The target is a cyclophilin-like fold protein from Actinomycetes, possibly one domain of a larger chain. Its site spans several strands and loops, mixing aromatic and acidic side chains.

Target sequence: MVDVTLEEDNPTTRDLLTRLPTTLRLEEFAGREKIGYPSPGLIVEGSPGSDPEDGDLIYFTPWGNIGFYYDASGIDYSEKTIHLGSYDATPDQLAAFDDTDVTIEVVP

Starting nanobody (VHH): QLQLVESGGGLVQAGGSMRLSCAASGSSPNDIMGWHRQAPGKQRELVAAMYKDRRHYDDSVKGRFTISRDNTKNTVYLQMNSLKVEDTAVYYCARSFSTQFNVDYWGQGTQVTVSS

Computed backbone of the complex, before any changes:
Amino acid sequence: MVDVTLEEDNPTTRDLLTRLPTTLRLEEFAGREKIGYPSPGLIVEGSPGSDPEDGDLIYFTPWGNIGFYYDASGIDYSEKTIHLGSYDATPDQLAAFDDTDVTIEVVP
Amino acid sequence: QLQLVESGGGLVQAGGSMRLSCAASGSSPNDIMGWHRQAPGKQRELVAAMYKDRRHYDDSVKGRFTISRDNTKNTVYLQMNSLKVEDTAVYYCARSFSTQFNVDYWGQGTQVTVSS
């Protein structure tokens, strides 16, 4: 179990909350993040961009993916990278997510 | 050895079509491949990008340009239809190992000139 905190109140995070609980298939991307594709894509209009940091949960608009960043070095600000929040996971917990289904849900 | 070699540029009349090719030896389907362009006096801008089966286009070219890839040939294409004078630029093939369109390798570029 990995704790996720939605730190923003924007159109994208509001949309995500309406879908919980939701299941995503996570895969590794580029040695930098775990990604999953909500279907349909999240609402993006009106949501500001960000400069990703390690531990960020983001939505990248061109590919339509939620991303769990663990190596954001060398990644610059993009208006296409919407910050959703943060997560708390060890490298071992992240490694367990490769090619697996995870369920995101609100906990009491 | 990663090299990007563009071909297919040249002179074309407005309304015409042109296909650019980029030989990307040593590339992987997990790489983001893309095309950028630089018009005289302007900064280089993203035109199109592709990651696996997903494609992204700048609004100025959406519906007119198509990016594609042939992984058996390690080649990326940009099909440009309904060309406008405003599309005149040097077009660069680009390879990125990051989601944010940060370019790690550039080709040398190929000139596309659209005449009215």

Numbering runs sequentially along each chain, not by an antibody scheme, and residues belong to the binder unless marked as the target's. Every structure here is computed, and every verdict on binding comes from a predicted score rather than a measurement.

At the start, I32, A49, Y51, R54, H56 and F101 gather around target W63. K52 forms a salt bridge with target E27, while T99 and Q100 both hydrogen-bond to target Y69.

## Variant 1: Q100A

Q100A leaves predicted affinity about level. This CDR3 glutamine lies against target F60 and I75 and hydrogen-bonds to target Y69 and T81, whereas alanine only grazes target W63. Those contacts apparently add little net benefit. The starting design remains the template, the running best on which each variant is built.

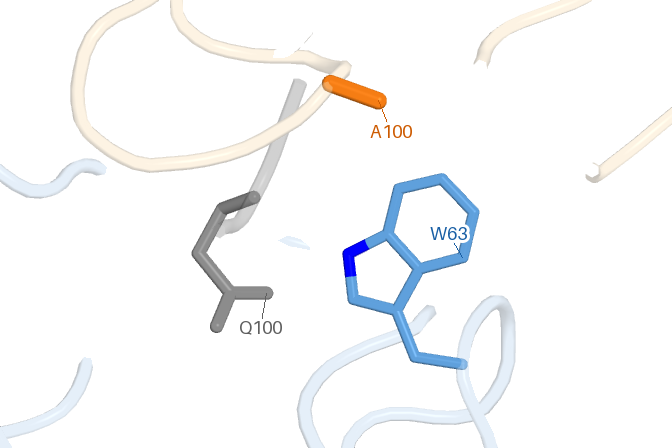
Q100A near target W63, with the old binder laid onto the new pose, the old side chain gray, the new one orange and the target blue. These views use one predicted model apiece and draw its polar contacts as dashes; the discussion ignores those that don't recur across predictions.

## Variant 2: M33I/T99E

M33I/T99E is superior by the score and becomes the template. Position 33 in CDR1 has no steady target contact either way. In CDR3, glutamate trades threonine's hydrogen bonds to target E33 and Y69 for one to target N65 and wider packing, but brings a like charge near target E33. F97 also gains a backbone hydrogen bond to target R32, while some other contacts disappear. Neither mutation can be credited alone.

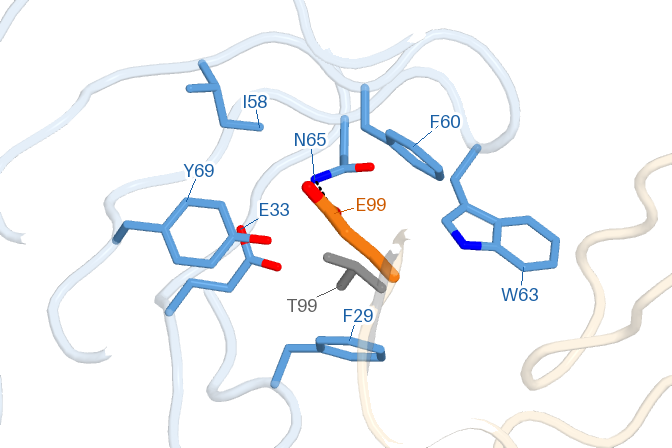
T99E among target F29, E33, F60 and N65.

## Variant 3: Y51R/E99T

Y51R/E99T is predicted to boost binding. In CDR2, tyrosine rests on target F29 and W63; arginine keeps the first contact and adds a salt bridge to target E27. The restored threonine again hydrogen-bonds to target E33 and Y69. Both changes plausibly suit this acidic surface, one adding positive charge and the other removing negative charge. The template now carries M33I/Y51R.

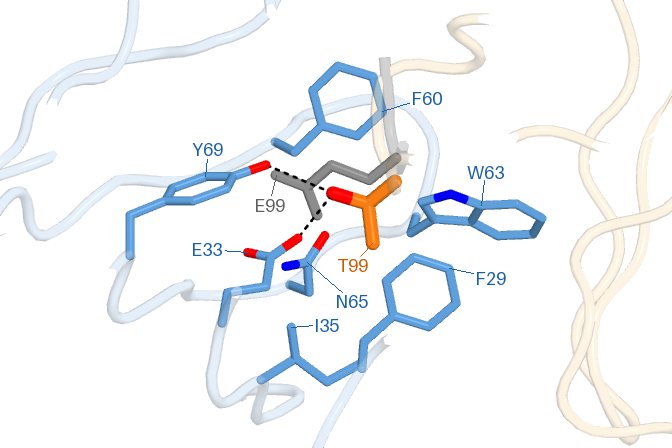
E99T beside target F29, E33, W63 and Y69.

## Variant 4: R54F/Q100L

With R54F/Q100L, predicted affinity is far lower, and the template stands. R54 in CDR2 normally lies against target Y37 and W63, and Q100 hydrogen-bonds to target Y69. Both become hydrophobic, but the variant cannot be placed reliably on the target, so the cause is unresolved.

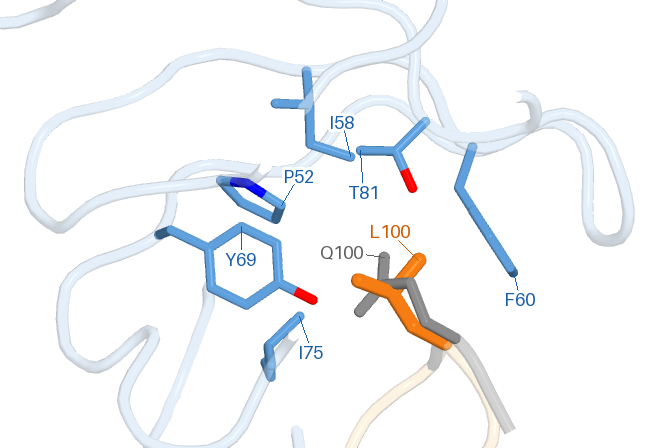
Q100L with target F60, Y69 and I75.

## Variant 5: A49G/F101G

A49G/F101G is far inferior by the score and is dropped. In the template, A49 in CDR2 touches target W63, and F101 in CDR3 nestles against target F60, P62 and W63. No dependable binding arrangement emerges for the variant. Losing the ring is a likely cause, though two glycines could also loosen the backbone.

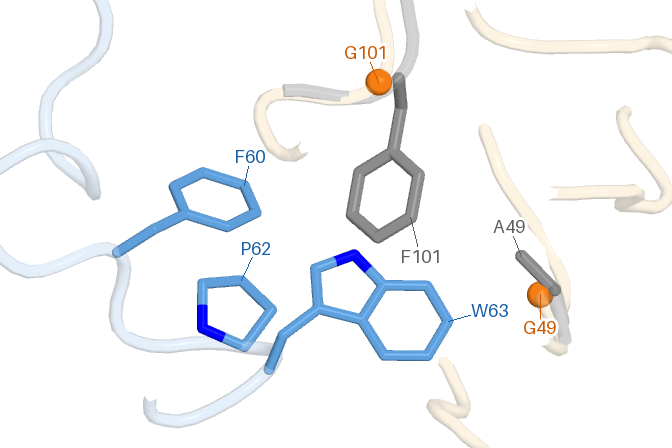
F101G and A49G with target F60, P62 and W63.

## Variant 6: R54Y/F101W

R54Y/F101W is predicted to diminish binding sharply, so neither is kept. Tyrosine still meets target Y37 and W63, and tryptophan still meets target F60, P62 and W63. These unchanged partners do not explain the drop. Lost charge at 54 or excess bulk at 101 could be responsible.

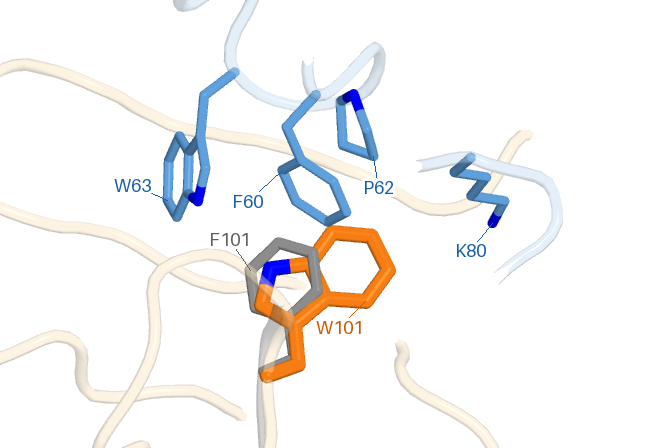
F101W against target F60, P62 and W63.

## Variant 7: R55T/S98P

Predicted affinity falls steeply with R55T/S98P, leaving the template unchanged. R55 in CDR2 only brushes target W63, while S98 in CDR3 contacts target I75. The variant's placement is uncertain. Proline may distort CDR3 by restricting its backbone, but it is not tested alone.

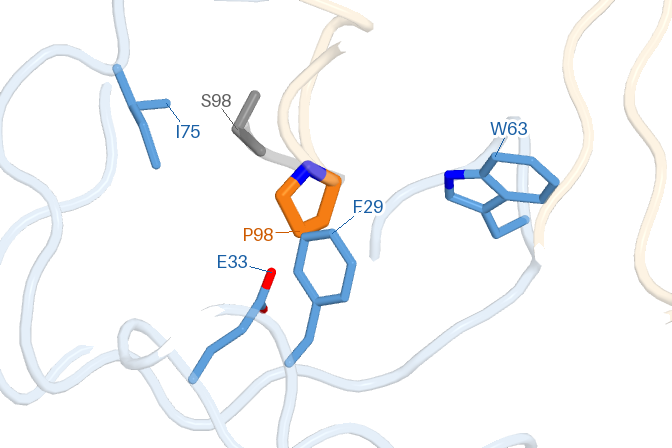
S98P near target F29, E33, W63 and I75, with the variant laid onto the earlier design's pose.

## Variant 8: R51D

R51D alone is far inferior by the score and is discarded. It removes the arginine that pairs with target E27 and leans on target F29. There is no trustworthy model of the new contacts, but replacing a salt bridge with two neighbouring carboxylates would be expected to turn attraction into repulsion.

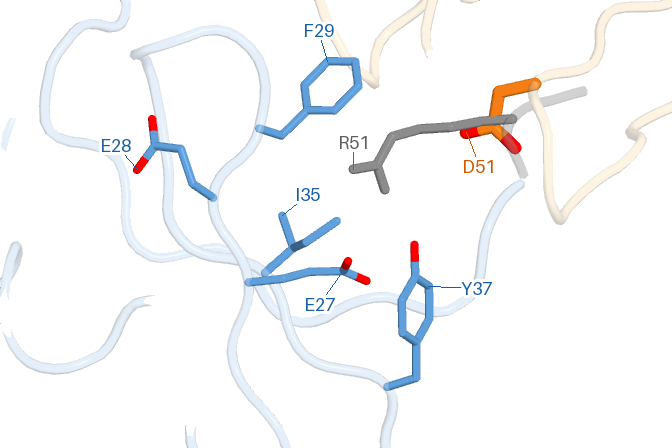
R51D with target E27, E28 and F29.

## Variant 9: T99M

T99M gives higher predicted affinity and joins the template. Methionine gives up the hydrogen bonds to target E33 and Y69, but keeps the packing against target F29 and W63 and the backbone hydrogen bond to the latter. It also reaches target E33 and I35. A longer, flexible, nonpolar side chain seems to gain more by filling this space than a hydroxyl gains from bonds it could also make with water.

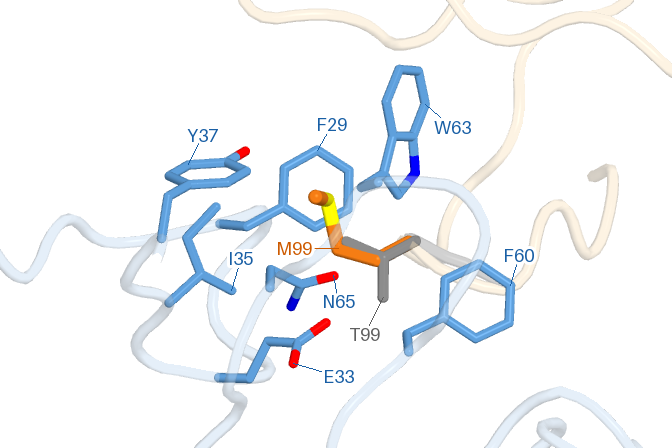
T99M among target F29, E33, I35 and W63.

## Variant 10: R55Y

R55Y scores about the same as the template and is not adopted. Arginine makes only glancing contact with target W63, and tyrosine merely skims target P62 and W63. The ring probably sits too far out to contribute.

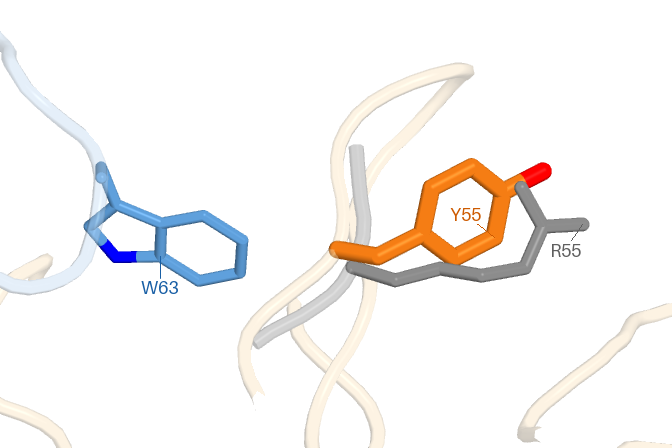
R55Y near target W63.

## Variant 11: R55A

R55A makes no appreciable difference to predicted binding, so arginine stays. Alanine has the same marginal contact with target W63. Together with the tyrosine result, this suggests that neither size nor charge matters much here, and points toward S98P as the problem in variant 7.

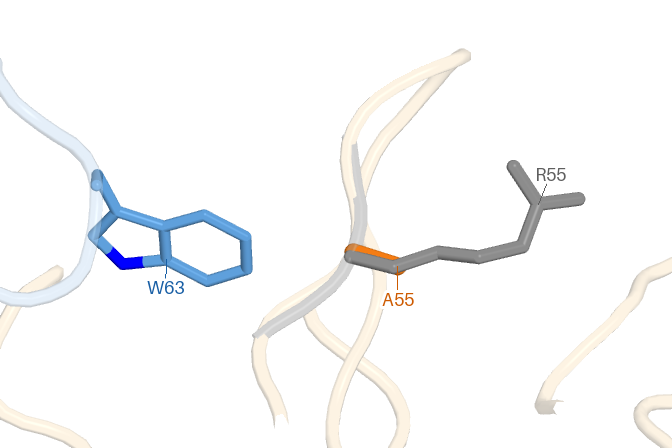
R55A near target W63.

## Variant 12: I32V/H56Y

I32V/H56Y is on a par with the template by the score and is not carried forward. In CDR1, valine retains isoleucine's contacts with target F29 and W63. In CDR2, tyrosine stays against target P62 and W63, exchanging a hydrogen bond to the target P62 backbone for one to target K80. The preserved packing may account for the tie.

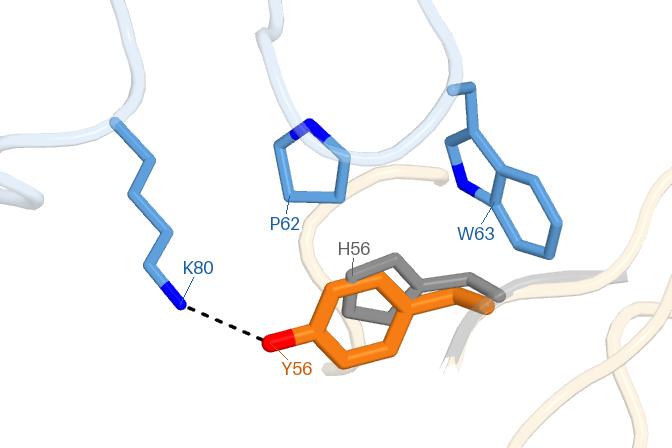
H56Y beside target P62, W63 and K80.

## Variant 13: I32V/M99T

For I32V/M99T, predicted affinity is much lower, and the template holds. Valine again touches target F29 and W63. Threonine recovers a hydrogen bond to target E33 but loses methionine's reach to target I35. Variant 9 implicates position 99, although this loss is larger than that gain, so valine may contribute.

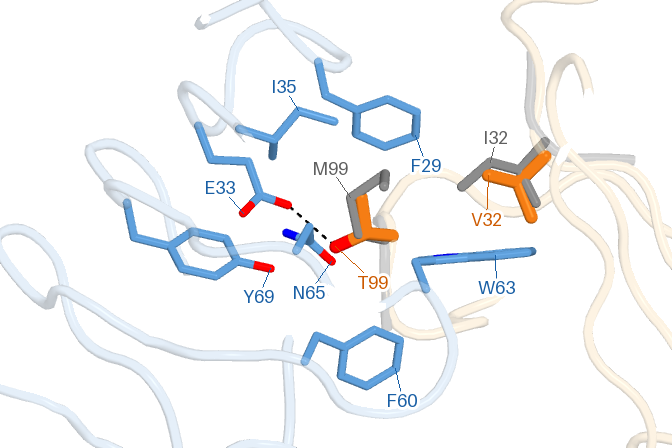
M99T and I32V with target F29, E33, I35 and W63.

## Variant 14: I32L

I32L leaves predicted binding essentially unchanged, and isoleucine is retained. Leucine covers the same target residues, F29 and W63, though F97 loses its backbone hydrogen bond to target R32. Position 32 appears to tolerate different aliphatic shapes.

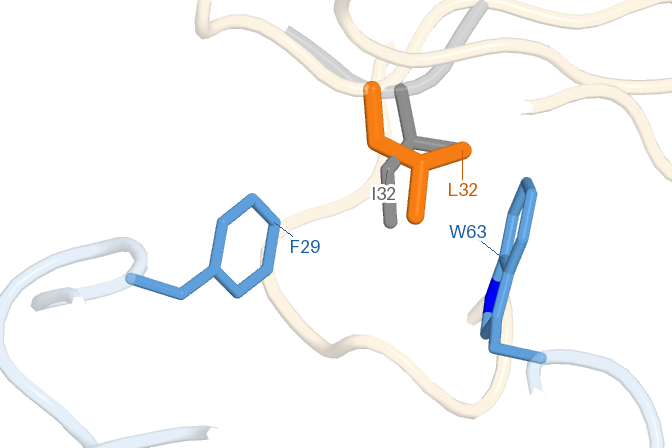
I32L against target F29 and W63.

## Variant 15: I32F/R51M

I32F/R51M is predicted to diminish binding greatly and is set aside. Both new side chains contact target F29 and W63, but methionine cannot replace the salt bridge to target E27. That fits the R51D result, although crowding by phenylalanine is also possible.

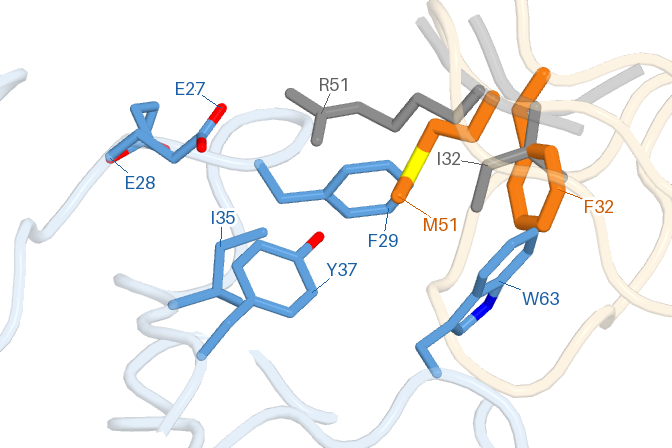
R51M and I32F with target E27, F29 and W63.

## Variant 16: I32L/R54Q

By the score, I32L/R54Q is inferior, and the template stays. Leucine keeps its usual partners, and glutamine retains contact with target Y37 and W63, even hydrogen-bonding to the former. However, A49 loses touch with target W63. Since I32L alone is neutral, R54Q is the likelier cause, perhaps through lost charge or reach.

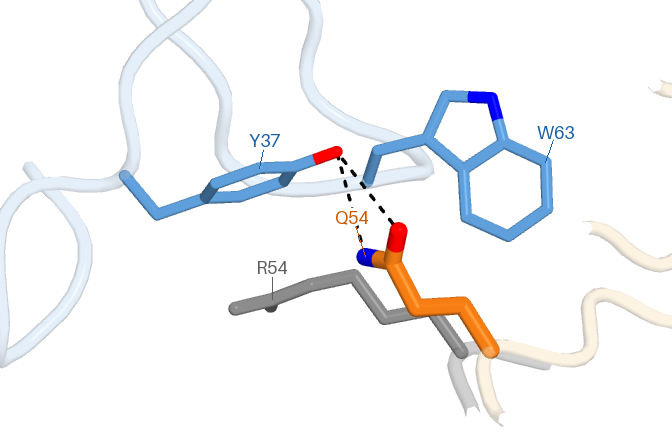
R54Q beside target Y37 and W63.

## Variant 17: R54M/H56I

R54M/H56I lowers predicted affinity and is not kept. Both positions retain their packing partners, but the hydrogen bond from H56 to the target P62 backbone disappears, as does the contact between A49 and target W63. Variant 12 tolerates trading that bond away, so suspicion falls on position 54, without clearing H56I.

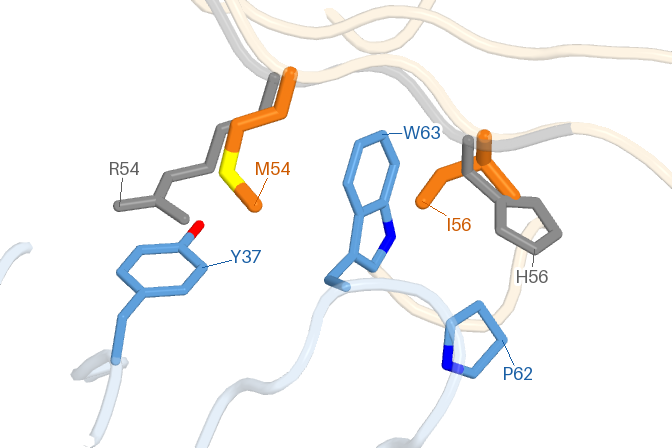
H56I and R54M with target Y37, P62 and W63.

## Variant 18: Q100P

Q100P is far inferior by the score and is rejected. Proline still touches target F60 and I75 but loses both packing and a hydrogen bond with target Y69. Alanine gives those sorts of contacts up harmlessly on the starting template, so the likelier problem is proline's constrained backbone and missing amide hydrogen.

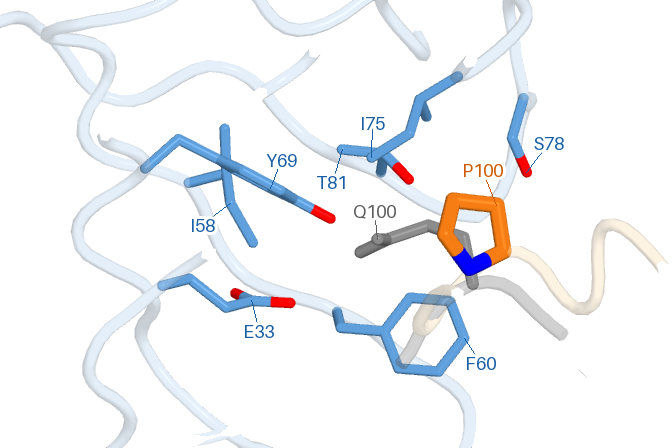
Q100P among target F60, Y69 and I75.

## What the predictions favor

The best design is variant 9, which carries M33I/Y51R/T99M. It is far superior to the start by the score, and its interface is predicted with confidence.

Final sequence: QLQLVESGGGLVQAGGSMRLSCAASGSSPNDIIGWHRQAPGKQRELVAAMRKDRRHYDDSVKGRFTISRDNTKNTVYLQMNSLKVEDTAVYYCARSFSMQFNVDYWGQGTQVTVSS

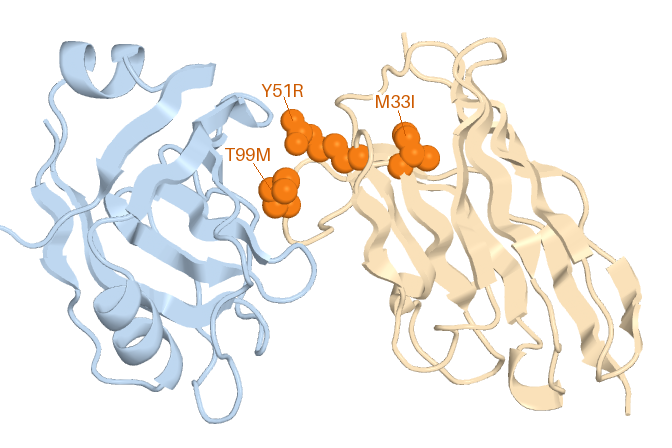
The whole final complex, with the target pale blue, the binder pale orange and the side chains changed by M33I/Y51R/T99M as orange spheres.

The predictions favor a binder that surrounds target W63 and covers the nearby nonpolar surface. That means methionine at 99 reaching target F29 and I35, a medium aliphatic residue at 32, and a ring such as histidine or tyrosine at 56. A49 and F101 are best retained, though they are changed only in paired mutations.

They also favor positive charge facing target E27, supplied by R51 and the unvaried K52. Arginine looks preferable at 54, since every replacement scores lower, albeit always alongside another mutation. Position 55 is permissive, position 100 accepts alanine in the starting design, and the contribution of I33 is unresolved.

The changes to avoid are an acid at 51 and proline at 100, and probably also a neutral residue at 51, proline at 98, and either removing or enlarging the ring at 101.